# An antibody Fv against the C-terminal helix of SarZ

The target, the HTH-type transcriptional regulator SarZ: MVEEALKLEHQLCFPLYAAARKVTGLYTPFLKPLRLTYTQYLVFLVLWERDGLSVSEIGKKLKLDNGTLTPLLKKMEELGHLVRRRSREDERSVIVSLTEQGRELKEKVREIPAKVGNCVQLSEKEAGQLYHLLYQILET

The starting Fv: VH: QVQLVQSGAEVKKPGASVKVSCKASGYNFKLSATHWVRQAPGQGLEWMGYIWPLIDLTKYNEKFKGKATMTSDTSASTAYMELSSLRSDDTAVYYCARNDYIKGGLDYWGQGTTVTVSS VL: DIVMTQSPSTLSASVGDRVTITCKASQSVKKYLAWYQQKPGKAPKLLISDASTLQSGVPSRFSGSGSGTEFTLTISSLQPDDFATYFCQQDDNSPYTFGQGTKLEIK

Backbone model:
Amino acid sequence: MVEEALKLEHQLCFPLYAAARKVTGLYTPFLKPLRLTYTQYLVFLVLWERDGLSVSEIGKKLKLDNGTLTPLLKKMEELGHLVRRRSREDERSVIVSLTEQGRELKEKVREIPAKVGNCVQLSEKEAGQLYHLLYQILET
Amino acid sequence: QVQLVQSGAEVKKPGASVKVSCKASGYNFKLSATHWVRQAPGQGLEWMGYIWPLIDLTKYNEKFKGKATMTSDTSASTAYMELSSLRSDDTAVYYCARNDYIKGGLDYWGQGTTVTVSS
Amino acid sequence: DIVMTQSPSTLSASVGDRVTITCKASQSVKKYLAWYQQKPGKAPKLLISDASTLQSGVPSRFSGSGSGTEFTLTISSLQPDDFATYFCQQDDNSPYTFGQGTKLEIK
């Protein structure tokens, strides 16, 4: 007999995990032709808003530590999307900047947020309620 | 207790700008969206937009894009709306109101700020 | 934009009457419909959210119903304090449009 606390349907973390996988998976048909993973796309979103950030600054925006982020950025550098350079002002800090190719990719992804949004069956109000709860979790 | 207190009435000439403030108290300002609603003399209510500090999001009714600018100061729990290039048909009462995404609706309103535009 | 149409525009009634105000949306807004009361010179007051959820401090003679495109506000036994203008608003998707209002007047 499984205790009530151990039943899958009583685990709040499971629908969060499963829904996150489902929604991020909606990007695959749009990102695969561009040879991008979802996490690479997130790095682009950060850098398209503000280029020339340190690895630590990118990590704060994406809620990722340097151990997770560094292999991701190295792969993106290998693909020609960005360059990583040591800061002149702080030798321990690595600054991440987009290449011309990386900057131009922005135009190819411009429609993706709307297309993914159309696949998610939530109104703006429902999305607002979800944002409120998710960020309450993330900031506590 | 939840309260929204707006800045006082303004009289402006055409072409000027005005900035209305809305100071919130009694709740976590960052977690709620602050909406702006206008009411021209003898008219109904018109939704203008909102600012939601939690995710740094501002949404405008298309009718007011370029006319209204919504900002906030989370440390002061205050929302602002600036109206630019004022015209006589901008004469109205402007309300701020809270959306608590848990309960729904605009559950608390400021007292309103009358903006009069005349030459 | 979702157009919200209230009927009637003006309603005359006596204390004790049962009154109903209707709000129609140009497309489905699910249950995301709010009702407000406004008296002259005052800010609107939220009465009902999510079509039927009565706000704290609002008398139980107020009730709301409906979903999708048609919604009603009902006052079961009209009191002197209820003579005001009533607005519906959809908050499903922006712009969060209001109905044109219904003025409830003493007969």

The site runs mainly from SarZ Ser123 along the helix from Glu124 to Glu139. The light chain (LC) meets the charged beginning, Glu124, Lys125 and Glu126, while the heavy chain (HC) lies across Gly128, Gln129, Tyr131, His132 and Tyr135. Antibody residues carry an HC or LC label, unlabelled residues belong to SarZ, and numbering is sequential along each chain.

All structures are computed, and each effect on binding is a judgement drawn from a prediction model's assessment of the interface, with nothing measured. Each mutant is built on the best design so far, called the reference, and compared with it.

## The charged turn and the neighbouring helix face

The first mutant is HC K59H + LC S94P. Both original residues hold Glu124, HC Lys59 by a salt bridge and LC Ser94 by backbone and side-chain hydrogen bonds. Predicted affinity decreases sharply, and the starting Fv remains the reference. No reliable pose emerges, but histidine is mostly neutral and proline has neither a hydroxyl nor a backbone NH, so the glutamate probably loses partners on both chains.

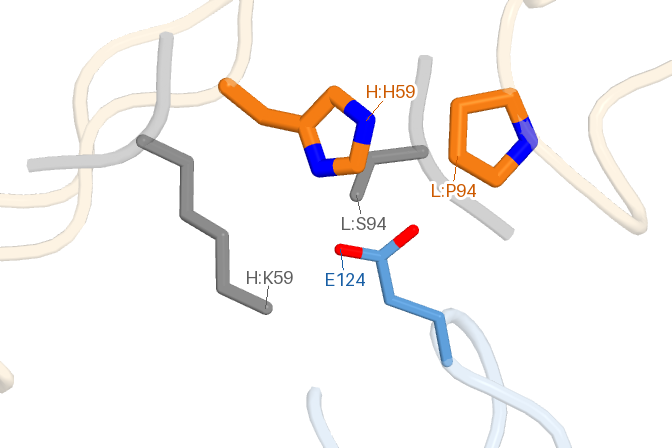
HC K59H and LC S94P beside Glu124, with old side chains gray, new ones orange and target residues blue. In every panel, a dashed line is a polar contact in that particular model; a bond that most other predictions lack is treated as absent in the text.

In HC I55H + LC D92F, the CDR-H2 isoleucine starts out against Tyr131 and Tyr135, while the CDR-L3 aspartate hydrogen-bonds to Ser123 and pairs its backbone with those of Glu124 and Lys125. The pair decreases predicted affinity and is dropped. The model cannot place this Fv with confidence. A polar ring in a hydrophobic patch could be responsible, as could a hydrophobic ring in a polar one.

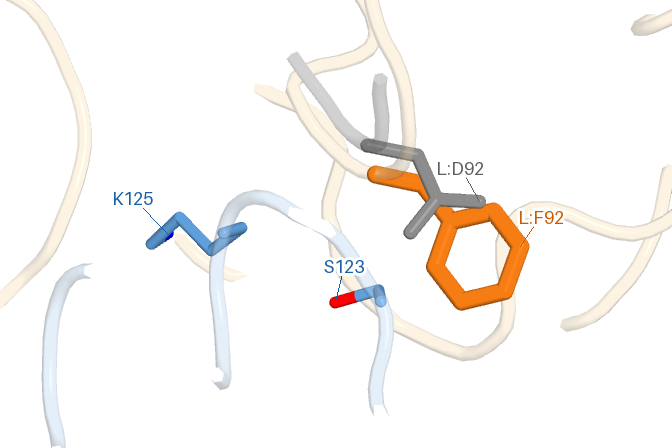
LC D92F with target Ser123 and Lys125.

HC Y101R + HC I102P changes adjacent residues in CDR-H3. The tyrosine lies over Gly128 and Gln129, with a hydrogen bond from its backbone to Gln129, and the isoleucine grazes Gln129, His132 and Leu133. There is a large decrease in predicted affinity. With the binding mode uncertain, I can only suggest that arginine covers the helix less well than a flat ring, or that proline bends the loop.

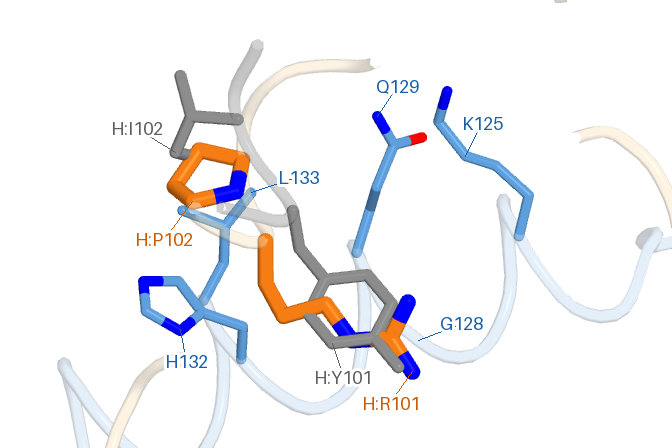
HC Y101R and HC I102P with Lys125, Gly128, Gln129, His132 and Leu133.

Next comes HC L31I + LC D50L + LC D91A. HC Leu31 rests on His132, and both LC aspartates form salt bridges with Lys125. Predicted affinity decreases steeply, leaving no dependable pose. Taking the counter-charges away from Lys125 is the likeliest cause, although the CDR-H1 replacement may contribute.

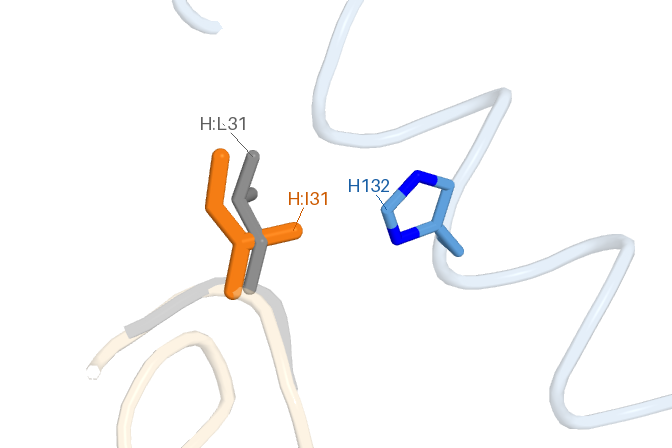
HC L31I near His132, with the mutant laid onto the earlier design's pose.

## The heavy-chain loops and the surroundings of Lys125

HC N99Y + HC I102L replaces a CDR-H3 asparagine that has no persistent target contact, along with the isoleucine that skims Gln129, His132 and Leu133. Predicted affinity increases greatly, and this mutant becomes the reference. HC Leu102 now packs against His132 and Leu133, HC Tyr99 brushes Lys125, and the unchanged HC Tyr101 gains packing on that lysine. Leucine branches farther from the backbone than isoleucine and may fit the helix better, while the new tyrosine may brace the loop. Their contributions cannot be separated here.

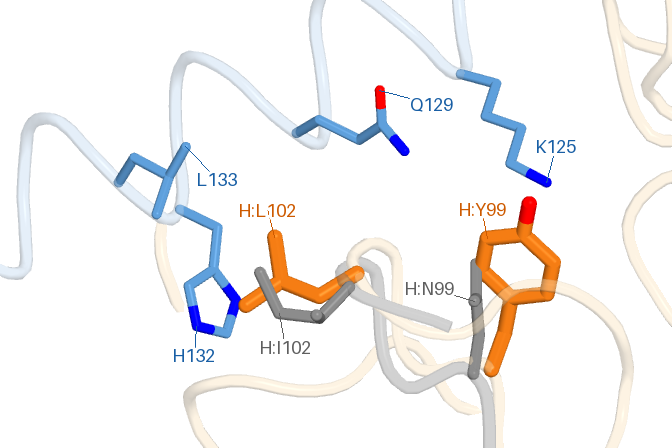
HC N99Y and HC I102L with Lys125, Gln129, His132 and Leu133.

On that background, HC W52A + LC S52K exchanges a tryptophan lying on Gly128 and Tyr131 and a CDR-L2 serine with no regular partner on SarZ. The result is a strong decrease in predicted affinity. Although the pose is unresolved, glycine leaves an open patch on a helix that an indole can cover, and alanine is probably too small to do so.

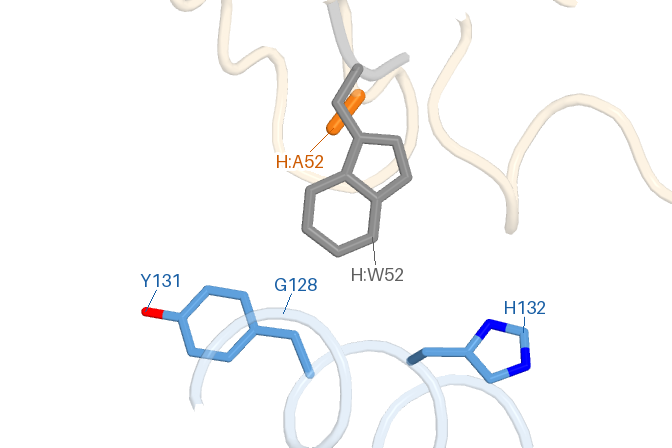
HC W52A with Gly128, Tyr131 and His132.

HC K30S + LC D50Y + LC D91H alters a CDR-H1 lysine in glancing contact with Glu139, together with the aspartates paired with Lys125. Predicted affinity decreases markedly, and the Fv finds no convincing placement. The new LC residues can form hydrogen bonds but carry no negative charge, which again suggests that Lys125 needs acidic partners.

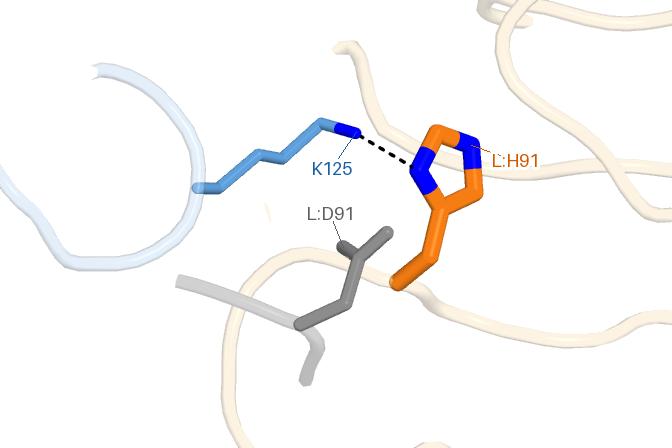
LC D91H beside target Lys125.

With HC K59P + HC Y101T, the residues replaced are the lysine bridging to Glu124 and the tyrosine now covering Lys125, Gly128 and Gln129. A large decrease in predicted affinity follows. There is no trustworthy structure to inspect, but proline cannot supply the charge and threonine is unlikely to span the same surface as the ring.

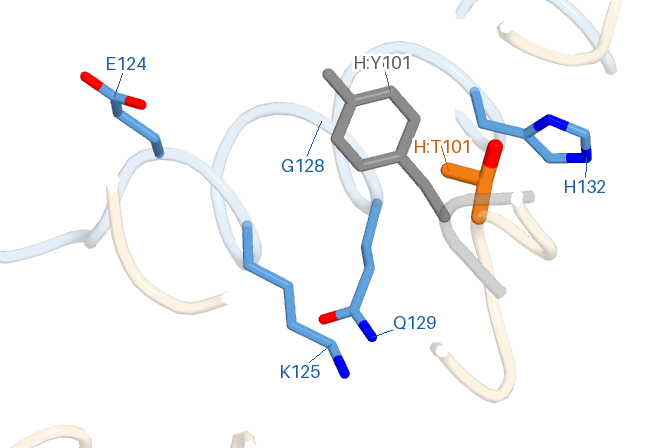
HC Y101T with Glu124, Lys125, Gly128, Gln129 and His132.

## The ends of the helix and the CDR3 loops

HC K30R + LC D92N acts at opposite ends of the site, where the lysine just reaches Glu139 and the aspartate bonds to Ser123 and the backbone of Glu124 and Lys125. Predicted affinity increases, and both replacements enter the reference. HC Arg30 makes a salt bridge with Glu139, and HC Ile55 regains the packing on Tyr135 that it had at the start. LC Asn92 keeps the aspartate's bonds, apart from its backbone bond to Ser123. Arginine's reach may help, as may removing a negative charge near Glu124 and Glu126.

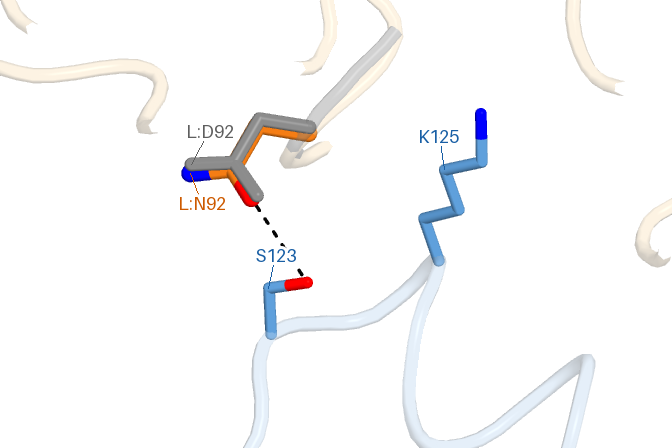
LC D92N with target Ser123 and Lys125.

HC Y99H + HC G104L + LC Y96A involves residues that touch Lys125 only lightly, with LC Tyr96 also grazing Glu124. Predicted affinity decreases substantially. Those faint contacts do not explain the loss, and the new pose is uncertain. These residues may shape the junction of the CDR3 loops, where leucine could crowd its neighbours and alanine could leave a cavity.

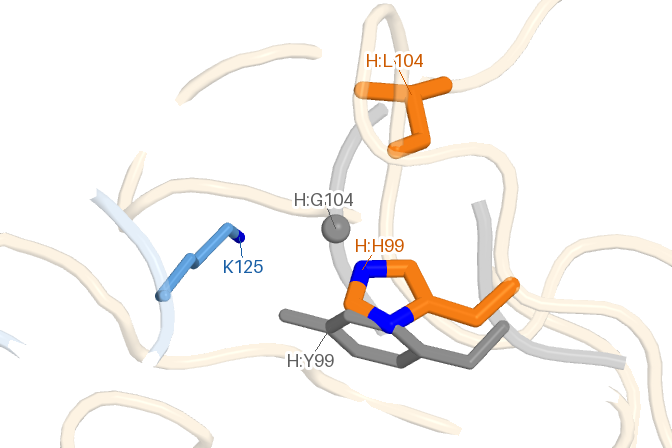
HC Y99H and HC G104L near target Lys125.

In HC L102S + LC Y32N, the leucine initially sits against Gln129, His132 and Leu133. The CDR-L1 tyrosine lies along Lys125 and Glu126 and hydrogen-bonds to the latter. This mutant shows a steep decrease in predicted affinity. HC Ser102 makes no lasting contact, while LC Asn32 touches and hydrogen-bonds to Lys125 but lets go of Glu126. HC Tyr101 also leaves Lys125, and LC Asn92 loses its bond to Ser123. The small polar side chains apparently give up more than the new hydrogen bond repays.

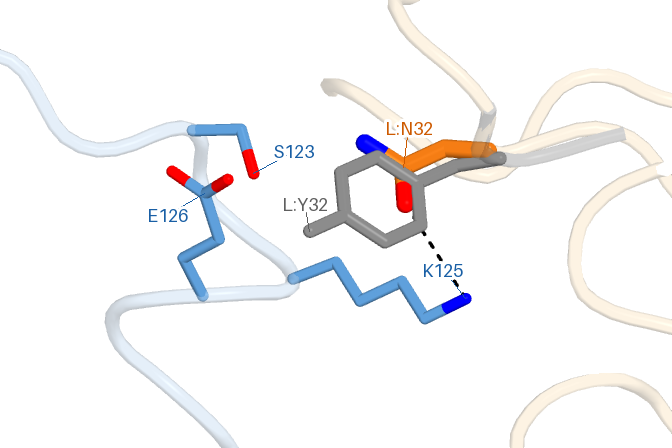
LC Y32N with Ser123, Lys125 and Glu126.

HC Y101P + LC D91E changes the ring over Lys125, Gly128 and Gln129 and lengthens an acid paired with Lys125. Predicted affinity decreases greatly. LC Glu91 retains the salt bridge, and HC Pro101 keeps the backbone bond to Gln129 while packing against Gln129 and His132, but it no longer covers Lys125 or Gly128. Every mutant lacking this tyrosine fares poorly, which points to the ring, though it is never replaced alone.

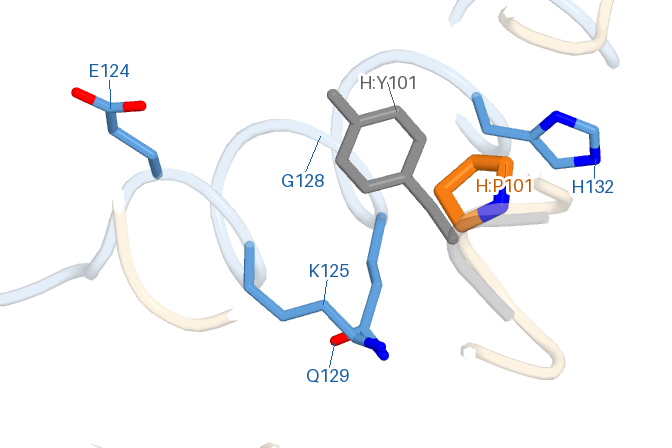
HC Y101P with Glu124, Lys125, Gly128, Gln129 and His132.

## CDR-H1 and the rim of the site

HC R30Y + HC Y99M + LC N93L replaces the arginine paired with Glu139, the tyrosine brushing Lys125, and an asparagine that rests on Glu124 and hydrogen-bonds to its backbone. The decrease in predicted affinity is large, and no clear binding mode remains. Losing polar anchors at both ends of the helix is a plausible reason, since tyrosine lacks the charge and leucine's side chain cannot hydrogen-bond.

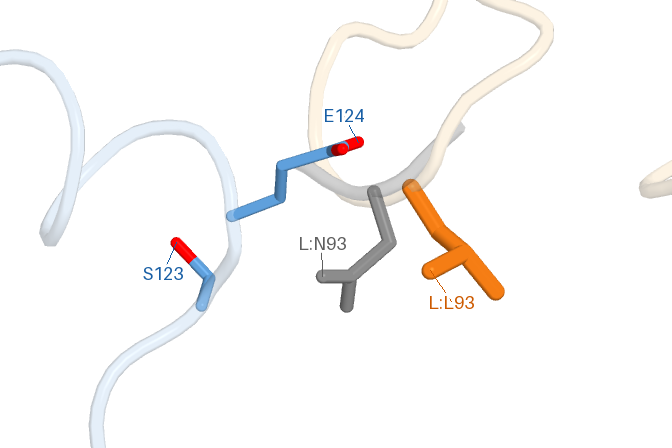
LC N93L with target Ser123 and Glu124.

HC R30K + HC L102I restores the starting residues in place of the arginine at Glu139 and the leucine on Gln129, His132 and Leu133. Predicted affinity decreases, so the reference stands. HC Lys30 does form the salt bridge here, and HC Ile102 contacts His132 and Leu133, but it gives up Gln129, and HC Tyr101 loses its packing on Lys125. Because the lost contacts are in CDR-H3, I suspect side-chain shape at HC position 102 more than the exchange of bases.

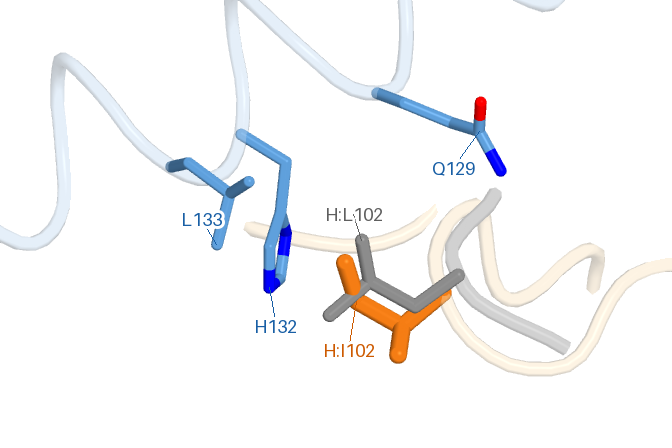
HC L102I with Gln129, His132 and Leu133.

HC R30H + HC L102Y + LC N92Y puts rings at those same HC positions and at the asparagine bonded to Ser123, Glu124 and Lys125. Together they decrease predicted affinity sharply. HC His30 scarcely reaches Glu139, HC Tyr102 has no stable contact, and HC Tyr101 comes off Lys125. LC Tyr92 leans on Ser123 without the former hydrogen bonds. The tyrosines may be too bulky, consistent with the earlier mutant carrying phenylalanine at LC position 92.

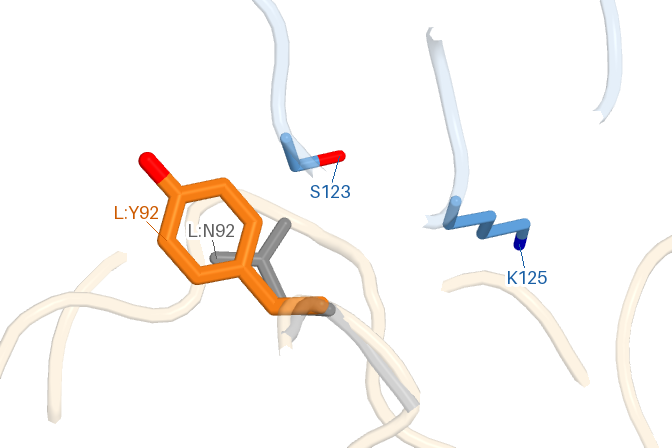
LC N92Y with target Ser123 and Lys125.

In HC L31Y + HC K103E + LC Y96F, the leucine starts on His132, the lysine has no consistent target contact, and the LC tyrosine grazes Glu124 and Lys125. Predicted affinity increases, making this the reference. HC Tyr31 spreads across His132, Tyr135 and Gln136, hydrogen-bonding to Glu139 and the Tyr135 backbone. LC Phe96 packs against Glu124, which gains a hydrogen bond from HC Tyr50 but loses packing from LC Asn93. HC Glu103 still does not engage SarZ. The broader reach of HC Tyr31 is an attractive explanation, although the rearrangement around Glu124 or the altered charge may share in the gain.

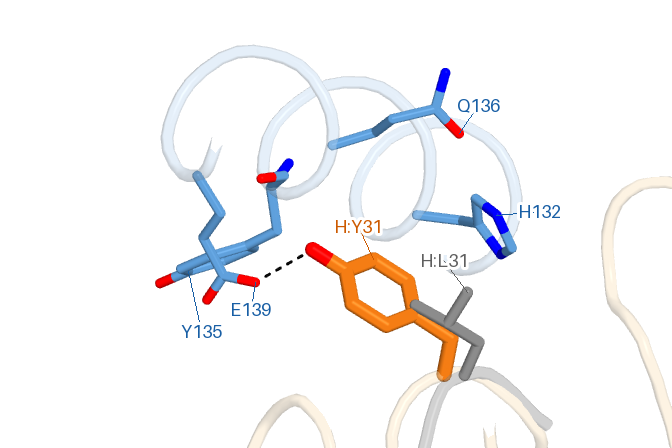
HC L31Y with His132, Tyr135, Gln136 and Glu139.

## The whole interface

The best design carries HC K30R + HC L31Y + HC N99Y + HC I102L + HC K103E + LC D92N + LC Y96F. Its interface is confidently modelled, and its predicted affinity is far above that of the starting Fv.

Its sequence: VH: QVQLVQSGAEVKKPGASVKVSCKASGYNFRYSATHWVRQAPGQGLEWMGYIWPLIDLTKYNEKFKGKATMTSDTSASTAYMELSSLRSDDTAVYYCARYDYLEGGLDYWGQGTTVTVSS VL: DIVMTQSPSTLSASVGDRVTITCKASQSVKKYLAWYQQKPGKAPKLLISDASTLQSGVPSRFSGSGSGTEFTLTISSLQPDDFATYFCQQDNNSPFTFGQGTKLEIK

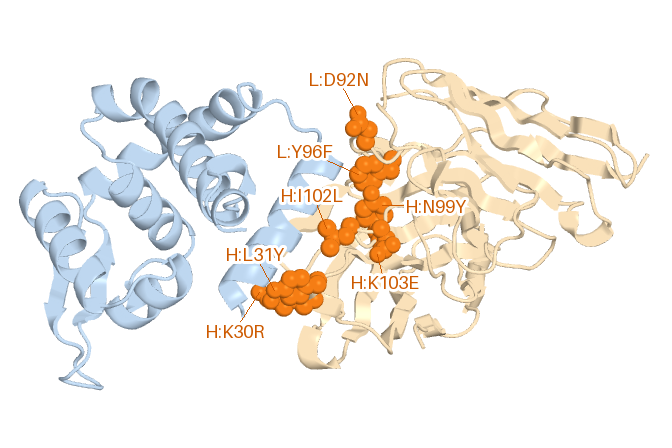
The final complex, with SarZ pale blue, the Fv pale orange and side chains that differ from the start as orange spheres.

Since replacements always come in groups, the preferences at single positions are inferences. At the beginning of the helix, the predictions favor complementary charges and hydrogen bonds: HC Lys59, HC Tyr50 and LC Ser94 for Glu124, LC Asp50 and LC Asp91 for Lys125, and LC Lys30 and LC Tyr32 for Glu126. Compact amides at LC positions 92 and 93 suit Ser123 and the adjoining backbone.

Along the helix face, they favor aromatic rings over Gly128, from HC Trp52 and HC Tyr101, and aliphatic side chains farther on, with HC Leu102 at His132 and Leu133 and HC Leu54 and HC Ile55 at Tyr135. Toward Glu139, the preferred combination is HC Arg30 with HC Tyr31. HC Asp56 remains close to the like-charged Glu49, a possible repulsion that goes untested.

The predictions argue against stripping the charged partners from Glu124 or Lys125, shrinking the central aromatics, putting proline at the contact positions tried, or placing bulky rings at LC position 92 and HC position 102.